# Reading a Nanobody Interface: DUF5611 Domain-Containing Protein from Ferroplasma

Target sequence: MRTYPVKKTIKINETYVMETLKSRNLEFQQEGDHIISSYPGLKKIELWTDGKKLYVETETDTQYSNPGETIKFFNNLLEALTGYTTKERKKLISK

Starting nanobody sequence: QVQLVESGGGLVQAGGSLRLSCTASGRTISNDPMAWFRQAPGKERDRVSAISESGSSTWYHDSVKGRFTISRDNAKNTVYLQMNSLKPEDTAVYYCAASLLEFNFYLSYYDYWGQGTQVTVSS

This is the structural model for those sequences.
Amino acid sequence: MRTYPVKKTIKINETYVMETLKSRNLEFQQEGDHIISSYPGLKKIELWTDGKKLYVETETDTQYSNPGETIKFFNNLLEALTGYTTKERKKLISK
Amino acid sequence: QVQLVESGGGLVQAGGSLRLSCTASGRTISNDPMAWFRQAPGKERDRVSAISESGSSTWYHDSVKGRFTISRDNAKNTVYLQMNSLKPEDTAVYYCAASLLEFNFYLSYYDYWGQGTQVTVSS
Repeated sequence: MRTYPVKKTIKINETYVMETLKSRNLEFQQEGDHIISSYPGLKKIELWTDGKKLYVETETDTQYSNPGETIKFFNNLLEALTGYTTKERKKLISK
Repeated sequence: QVQLVESGGGLVQAGGSLRLSCTASGRTISNDPMAWFRQAPGKERDRVSAISESGSSTWYHDSVKGRFTISRDNAKNTVYLQMNSLKPEDTAVYYCAASLLEFNFYLSYYDYWGQGTQVTVSS
């Protein structure tokens, strides 16, 4: 389970997560307060929030032949959900 | 700092077996896809096997299918490569690698690498 800080300018909740996935044309299912999606190269993307942080669990498809596109997608999704770029997230964790 | 440390290499006769271990420190690798690579003298580094975060998805290079088995013990922060029916062409330095997904600044699939462990298979 990965945990991400969310920028104070973002009101993170289940609706925000679902709208972010919809804007990227991703299908998802709700399982309680968890939102389950997928993408080529990621068999599962499980997302949930307590209203302050984003929680993420993934299951990688090791058979997928183009992991670079999957990685770009995942980092873009995290930026949209948290408001932090990959560089900013690295700095926050490195402290 | 994140470190991956391989162990279990050595000299073995053709047809023999070895088990490689890769233990991580400075990070819990249970969220990370992991892989084993190998590099023989004068050759490029090749991916041998890969394993997903939970271990539910695995991949094997055709040259090792049926002989090698990748596994993980997330409670021990460790990935294994069981190598059976070893051949002289398996002689290489074996590297453990982790993909962090979220910190891929260079579009490399694997962000952290071990120092490697030598495997030598004599005929």

The structures and binding outcomes below are all computed predictions, not laboratory measurements. Residues are numbered sequentially along each chain.

## F105Y

Q: In the starting nanobody, F105 in CDR3 packs against target K90. The mutant gives this ring a hydroxyl. Would you expect F105Y to destabilise the binder–target complex?

A: No, predicted stability stays about the same, and the starting design remains the running best. Y105 has no lasting target contact in the model, so the packing on K90 was probably contributing little.

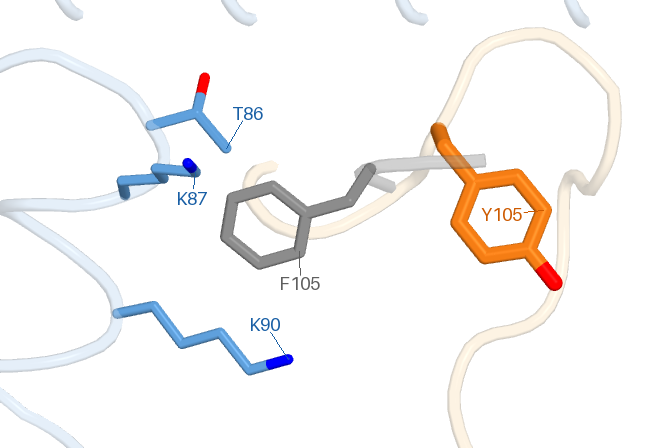
Close-up of F105Y, with the old side chain gray, the new one orange and target residues T86, K87 and K90 blue. Throughout, dashed lines are the polar contacts of just the one model drawn; the text follows the consensus of the predictions, so the two can differ.

## N31E/E53L

Q: Binder N31, in CDR1, packs on target M1 and R2 and hydrogen-bonds to both, through its side chain to M1 and its backbone to R2. Binder E53, in CDR2, hydrogen-bonds to T58 and T60 and packs on T58, E59 and T60, though it sits near the like charge of E59. Determine whether predicted binding rises after N31E/E53L.

A: No, it is predicted to fall, and by a large margin; the running best is unchanged. The model finds no dependable pose, so new contacts cannot be read. One likely factor is that leucine's side chain cannot hydrogen-bond to T58 and T60, but the substitutions were not separated.

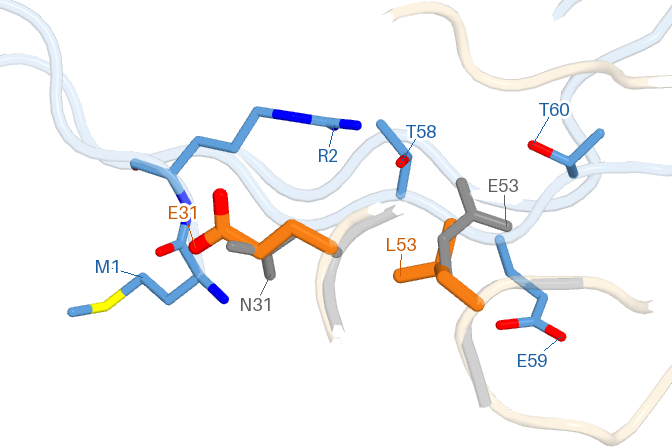
Close-up of N31E and E53L laid onto the earlier design's pose, with target residues M1, R2, T58, E59 and T60.

## P33S/F103Q

Q: P33 in CDR1 packs on target T60, while F103 in CDR3 packs on K90 and I93. Both become polar. Where does the P33S/F103Q variant land relative to the running best?

A: Far below it, by prediction, so neither substitution is kept. The placement of the mutant is too uncertain to show what S33 and Q103 touch. Serine lacks proline's rigid ring, which may help to shape CDR1, though F103Q could equally be responsible.

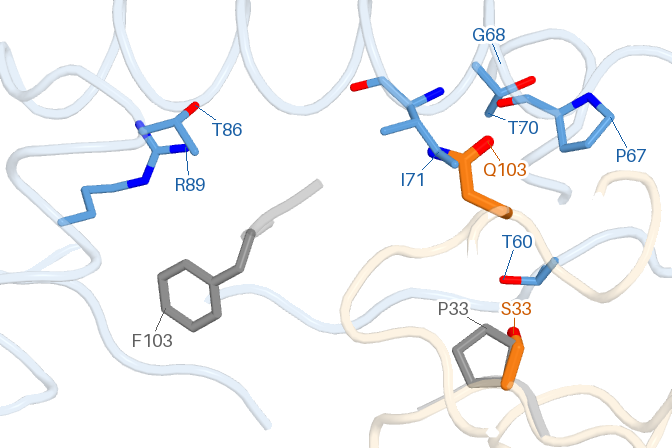
Close-up of P33S and F103Q laid onto the earlier design's pose, with target residues including T60, I71, T86 and R89.

## L100S

Q: L100 in CDR3 makes only marginal contact with target R2. The mutant replaces this greasy side chain with a small polar one. I'd be much obliged if you could tell me whether L100S improves the predicted affinity of this binder for the target.

A: Yes, predicted affinity improves, and S100 is carried forward in the new running best. The new side chain still does no more than graze R2. The contacts therefore do not explain the gain; they show only that leucine was not needed here.

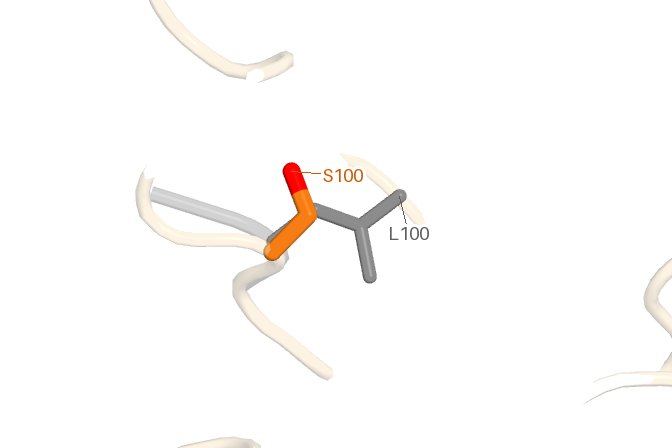
Close-up of L100S, where no target residue is close enough to be drawn.

## S52R/S100T/E102S

Q: S52 in CDR2 hydrogen-bonds to target E59. In CDR3, S100 lightly touches R2, while E102 packs on and hydrogen-bonds to Y4, forms a salt bridge with R89 and makes a backbone hydrogen bond to N75. Briefly: S52R/S100T/E102S and predicted binding?

A: Impairs it, by a large predicted margin; the running best stands. No trustworthy pose emerges for the trio. Serine carries no charge to pair with R89, so E102S is a plausible contributor, but the other two substitutions cannot be cleared.

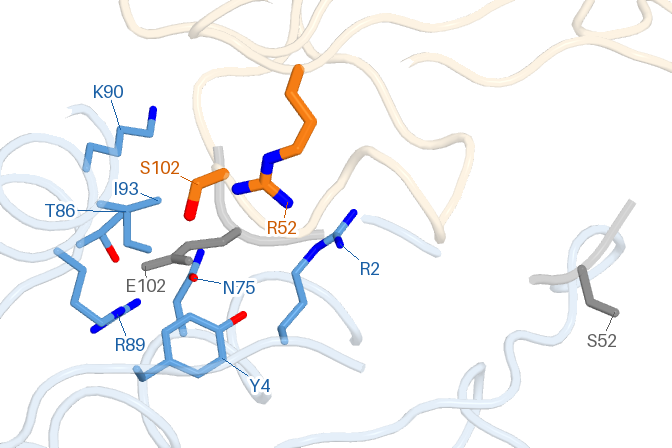
Close-up of S52R and E102S, with target residues including R2, Y4, R89 and K90.

## S54D/S57T

Q: Two CDR2 serines change. S54 hydrogen-bonds to target E59 through both backbone and side chain; S57 packs on T62 and hydrogen-bonds to its side chain and backbone. Evaluate how S54D/S57T affects this binder compared with the running best.

A: It probably underperforms the reference by a wide margin, so both serines stay. The modelled pose is unreliable. D54 would bring a negative charge towards E59, and that repulsion is a reasonable suspect; T57 keeps a hydroxyl but adds bulk, and its share is unknown.

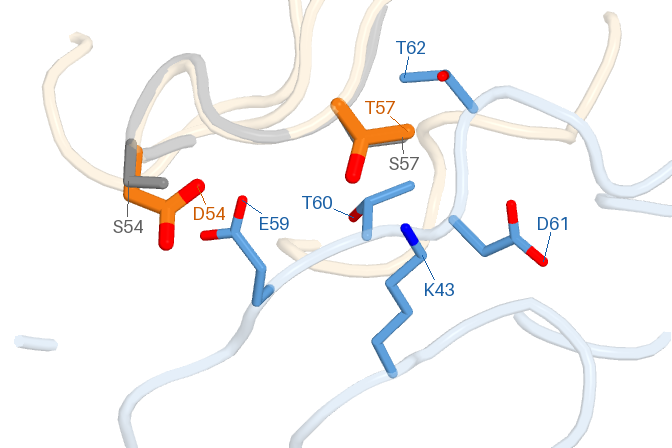
Close-up of S54D and S57T laid onto the earlier design's pose, with target residues K43, E59, T60, D61 and T62.

## I51L/Y109F

Q: I51 in CDR2 only brushes target T62, and Y109 in CDR3 packs on P67 and I71. Leucine matches isoleucine in size, and phenylalanine keeps the ring but drops the hydroxyl. Would you expect I51L/Y109F to destabilise the binder–target complex?

A: Yes, the complex is predicted to be strongly destabilised, and the running best does not move. The model cannot place this mutant with confidence. Nothing in the earlier contacts explains so large a drop from such mild substitutions.

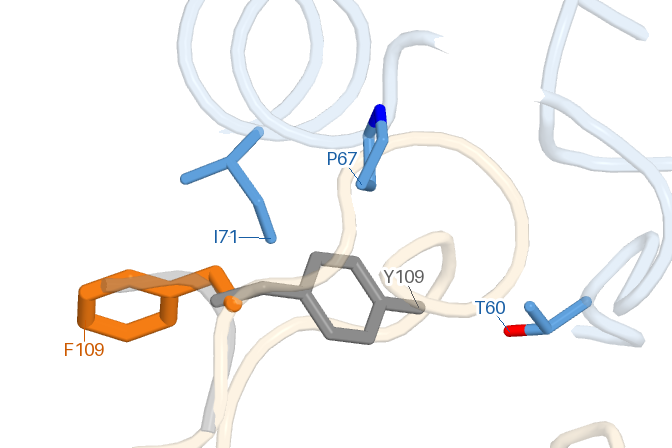
Close-up of Y109F laid onto the earlier design's pose, with target residues T60, P67 and I71.

## P33Y/N104E

Q: P33 again packs on target T60, and this time it becomes a large aromatic residue. N104 in CDR3, just within reach of I71, becomes acidic. Determine whether predicted binding rises after P33Y/N104E.

A: No, it is predicted to fall steeply, leaving the running best as it was. The pose is again too doubtful to read contacts from. Tyrosine, like serine before it, lacks proline's rigidity, which may matter at position 33. N104E might also be to blame.

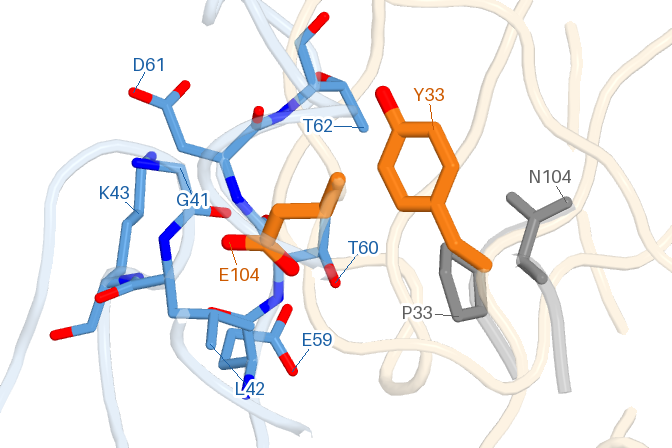
Close-up of P33Y and N104E laid onto the earlier design's pose, with target residues including K43, E59, T60 and T62.

## F103W/F105L/Y106R

Q: Three neighbours in CDR3 change together. In the running best, F103 packs on target K90, F105 packs on T86, and Y106 scarcely reaches K90. Where does the F103W/F105L/Y106R variant land relative to the running best?

A: About on par, by prediction, so the running best is retained. W103 packs on K90 and I93, whereas L105 and R106 hold no steady contact. This edge of CDR3 seems tolerant, perhaps because its contacts matter little, although opposing effects could also cancel.

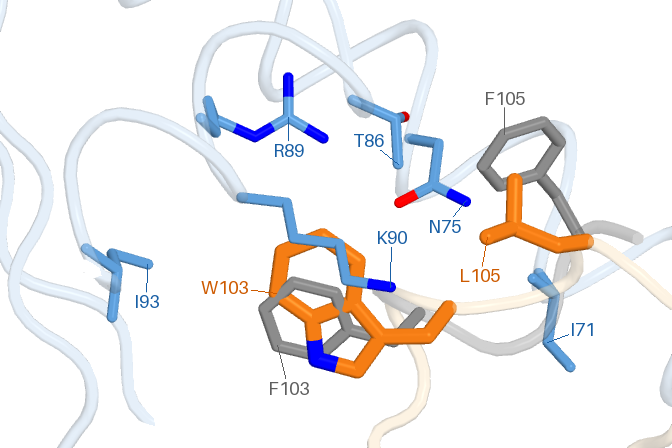
Close-up of F103W and F105L, with target residues I71, N75, T86, R89, K90 and I93.

## E53T/F105S

Q: E53 keeps its hydrogen bonds to target T58 and T60 and its packing across T58, E59 and T60; F105 packs on T86. The mutant shortens both side chains. I'd be much obliged if you could tell me whether E53T/F105S improves the predicted affinity of this binder for the target.

A: No, predicted affinity drops sharply, and neither substitution is adopted. No firm pose is available. Threonine removes the like charge near E59, yet that brings no visible benefit; its shorter side chain may not reach what glutamate reached. F105S remains a possible contributor.

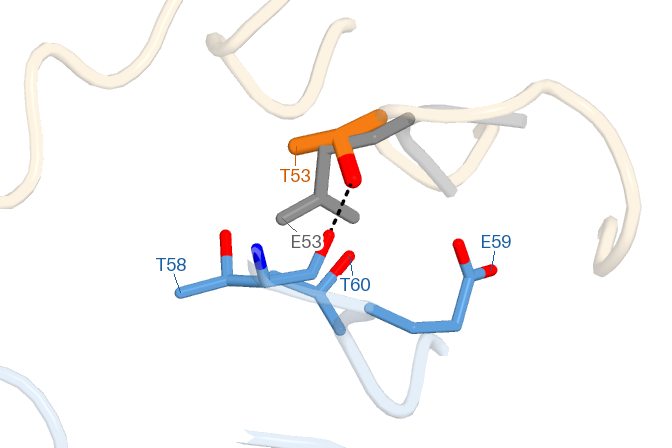
Close-up of E53T, with target residues T58, E59 and T60.

## A50D/Y109F

Q: A50 in CDR2 packs on target T62, and Y109 packs on P67 and I71. One substitution adds a negative charge; the other removes a hydroxyl. Briefly: A50D/Y109F and predicted binding?

A: No clear effect is predicted, so the running best stays put. D50 still packs on T62 and now hydrogen-bonds to T62 and Q63, and binder R47 gains a bond to the T62 backbone. Meanwhile S57 and T58 lose hydrogen bonds to T62, so gains and losses may offset. F109 keeps the packing on P67 and I71 and adds T60, as its retained aromatic ring would allow.

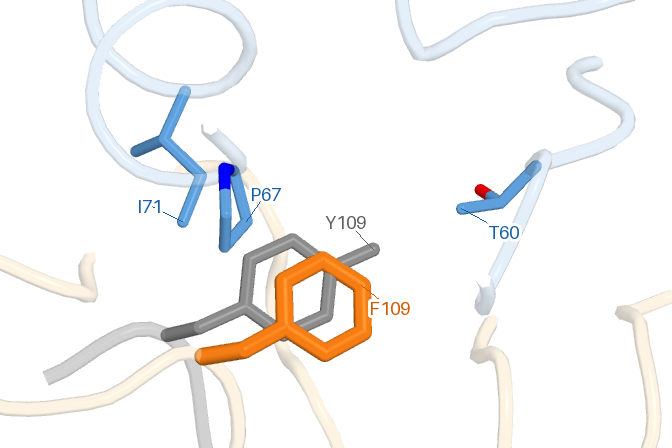
Close-up of Y109F, with target residues T60, P67 and I71.

## E53V/S54V/Y109E

Q: E53 hydrogen-bonds to target T58 and T60, S54 to E59, and Y109 packs on P67 and I71. The mutant puts valine at both CDR2 positions and an acid at the CDR3 one. Evaluate how E53V/S54V/Y109E affects this binder compared with the running best.

A: It probably underperforms the reference by far, and all three original residues remain. The model offers no convincing pose. Valine side chains cannot hydrogen-bond, and E109 would set a charge against nonpolar P67 and I71; any of these could contribute.

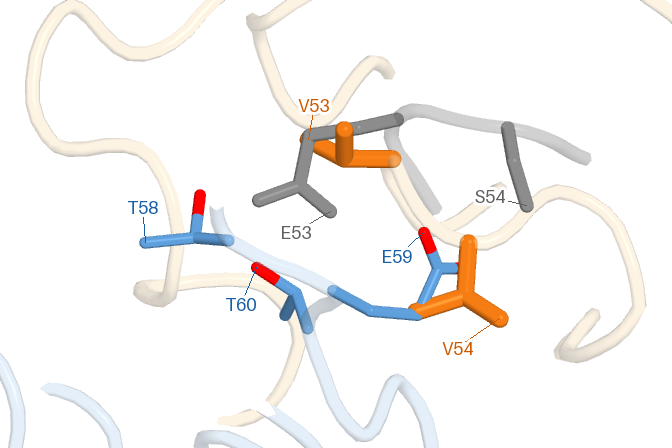
Close-up of E53V and S54V laid onto the earlier design's pose, with target residues T58, E59 and T60.

## N31L/S56Y/S57G

Q: N31 packs on and hydrogen-bonds to target M1 and R2, S56 hydrogen-bonds to E59, and S57 packs on and hydrogen-bonds to T62. Would you expect N31L/S56Y/S57G to destabilise the binder–target complex?

A: Yes, the complex is predicted to be much less stable, so the running best holds. Its pose cannot be trusted in detail. Neither leucine nor glycine has a side chain able to hydrogen-bond, a likely handicap at 31 and 57, but the part played by Y56 is not isolated.

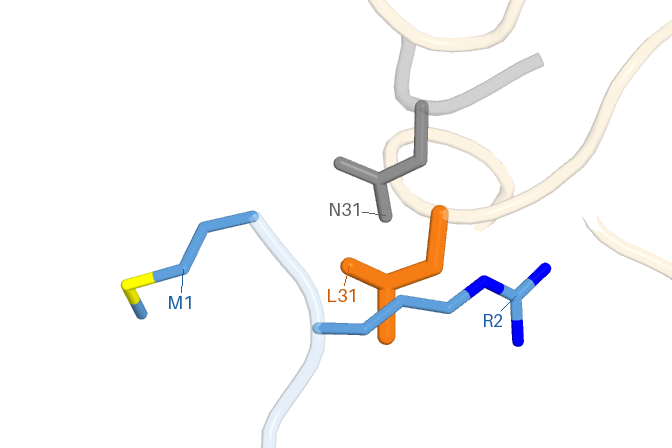
Close-up of N31L, with target residues M1 and R2.

## S100D

Q: S100, carried in the running best, lightly touches target R2. The mutant places an acid near that basic residue. Determine whether predicted binding rises after S100D.

A: No, it is predicted to fall, plainly though not drastically, and S100 stays. D100 forms no steady contact, and neighbouring L101 loses its packing on R2. Opposite charges alone evidently do not secure a contact; the lost packing may account for some of the decline.

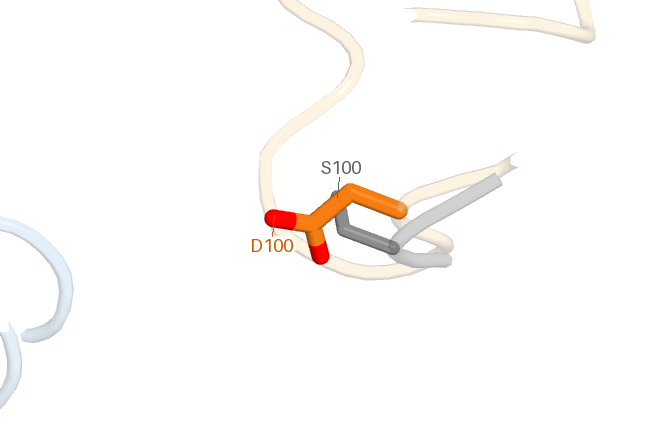
Close-up of S100D, where no target residue is close enough to be drawn.

## E53D/S99L

Q: E53 hydrogen-bonds to target T58 and T60; aspartate keeps its charge on a shorter side chain. S99 in CDR3 lightly touches R2 and I71 and becomes a bulky leucine. Where does the E53D/S99L variant land relative to the running best?

A: Far below it, by prediction, so neither substitution is kept. D53 retains the hydrogen bonds to T58 and T60, and L99 packs on P67 and I71. S57 gains bonds to K43 and E59, and R47 one to the T62 backbone. But CDR1 loses N31's packing on M1 and D32's salt bridge with R2. Leucine's extra bulk may have disturbed that side, though E53D is not excluded.

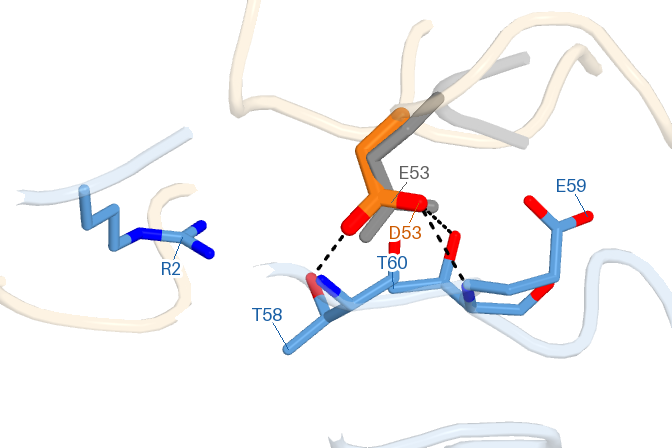
Close-up of E53D, with target residues R2, T58, E59 and T60.

## I51V/S108G

Q: I51 scarcely touches target T62, and S108 in CDR3 has no steady contact. Both side chains become smaller. I'd be much obliged if you could tell me whether I51V/S108G improves the predicted affinity of this binder for the target.

A: Yes, predicted affinity improves, and V51 and G108 join S100 in the new running best. V51 still only skims T62, and G108 touches nothing steadily. The contacts do not explain the gain, nor can it be assigned to either substitution.

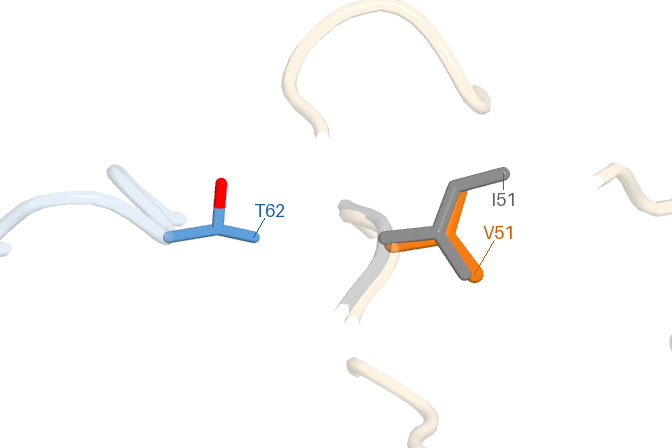
Close-up of I51V, with target residue T62.

## S100D with V51 and G108 in place

Q: The same substitution returns on the updated background, where S100 makes a backbone hydrogen bond to target R2. Briefly: S100D and predicted binding?

A: Impairs it, this time by a large predicted margin; S100 remains. The backbone hydrogen bond disappears, and L101 again loses its packing on R2. As before, the charge of D100 does not compensate, perhaps because the loop no longer sits as well against R2.

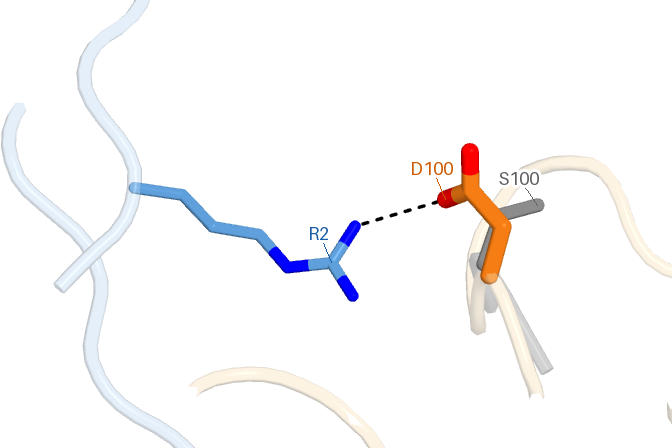
Close-up of S100D, with target residue R2.

## A50G/S54G

Q: A50 packs on target T62, while S54 hydrogen-bonds to E59 through backbone and side chain. Both become glycine. Evaluate how A50G/S54G affects this binder compared with the running best.

A: It probably underperforms the reference heavily, so A50 and S54 are retained. G50 barely meets T62, and G54 keeps only its backbone bond to E59. S56 and S57 gain backbone bonds to E59 and T62, while L101 loses its backbone bond to N75. Missing side-chain contacts are a likely cause, shared in unknown proportion.

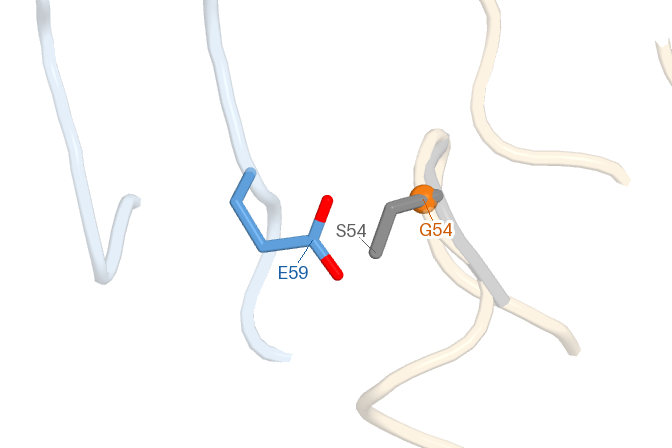
Close-up of S54G, with target residue E59.

## S54R/F103S/F105Y

Q: S54 hydrogen-bonds to target E59, F103 lightly touches N75, T86 and K90, and F105 has no steady contact. The mutant adds a long basic side chain in CDR2 and makes two CDR3 positions more polar. Would you expect S54R/F103S/F105Y to destabilise the binder–target complex?

A: No, the complex is predicted to be more stable, and all three substitutions enter the running best. R54 forms a salt bridge with E57, packs on E59 and keeps the backbone bond there. S56 gains contacts with K43 and E59. S103 makes a backbone bond to N75 as L101 loses its own; Y105 stays uninvolved. Opposite charges at R54 and E57 offer a likely reason, but the substitutions were not tested apart.

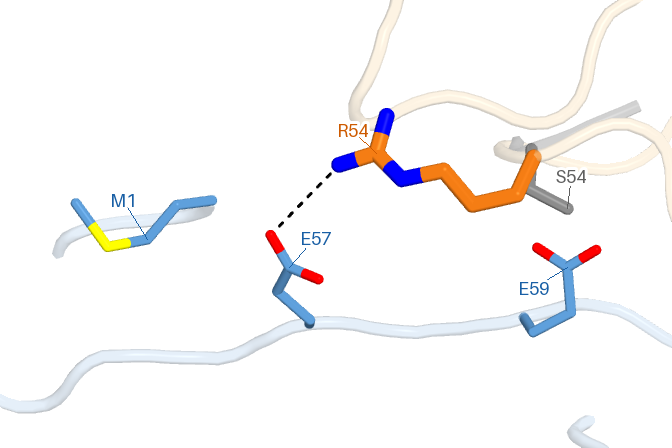
Close-up of S54R, with target residues M1, E57 and E59.

## The overall best

This last mutant is the overall best, predicted to be far better than the start. It carries V51, R54, S100, S103, Y105 and G108.

Final nanobody sequence: QVQLVESGGGLVQAGGSLRLSCTASGRTISNDPMAWFRQAPGKERDRVSAVSERGSSTWYHDSVKGRFTISRDNAKNTVYLQMNSLKPEDTAVYYCAASSLESNYYLGYYDYWGQGTQVTVSS

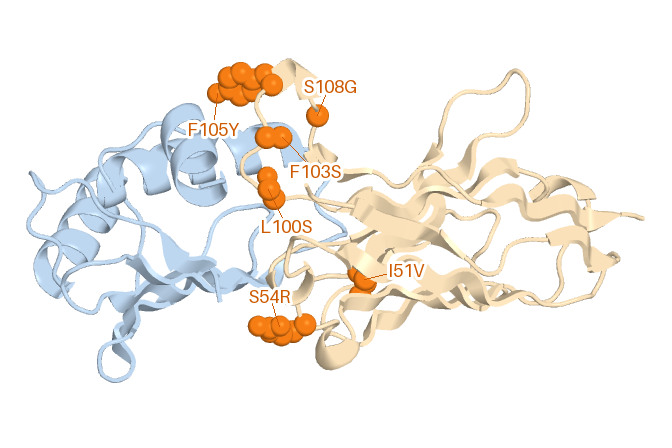
The whole final complex, with the target pale blue, the binder pale orange and the side chains that differ from the start as orange spheres.

## What this target wants from a binder

The predictions favor a CDR2 that lines the target strand from E57 to T60 and the adjoining T62. Position 53 favors glutamate, whose hydrogen bonds reach T58 and T60: leucine, threonine, valine and aspartate all accompany large predicted losses, though always alongside other substitutions. Position 54 favors a long basic side chain facing E57 and E59; aspartate, valine and glycine appear only in failing combinations. Small hydroxyl residues suit 56 and 57.

In CDR1, the predictions favor N31 against M1 and R2, D32 paired with R2, and P33 against T60. Replacements at 31 and 33 fared badly, again only in combinations.

In CDR3, an acid at 102 suits R2 and R89, and an aromatic ring at 109 suits P67 and I71. Serine at 100 is the clearest single-residue lesson: it beats leucine, and aspartate is predicted to be worse on both backgrounds. Positions 103 and 105 look more forgiving, so large aromatic residues are not essential there.

What to avoid, on these predictions, is placing acids near E57 and E59, trading hydrogen-bonding side chains in CDR2 for greasy ones, and assuming that an acid near R2 will help wherever it is placed.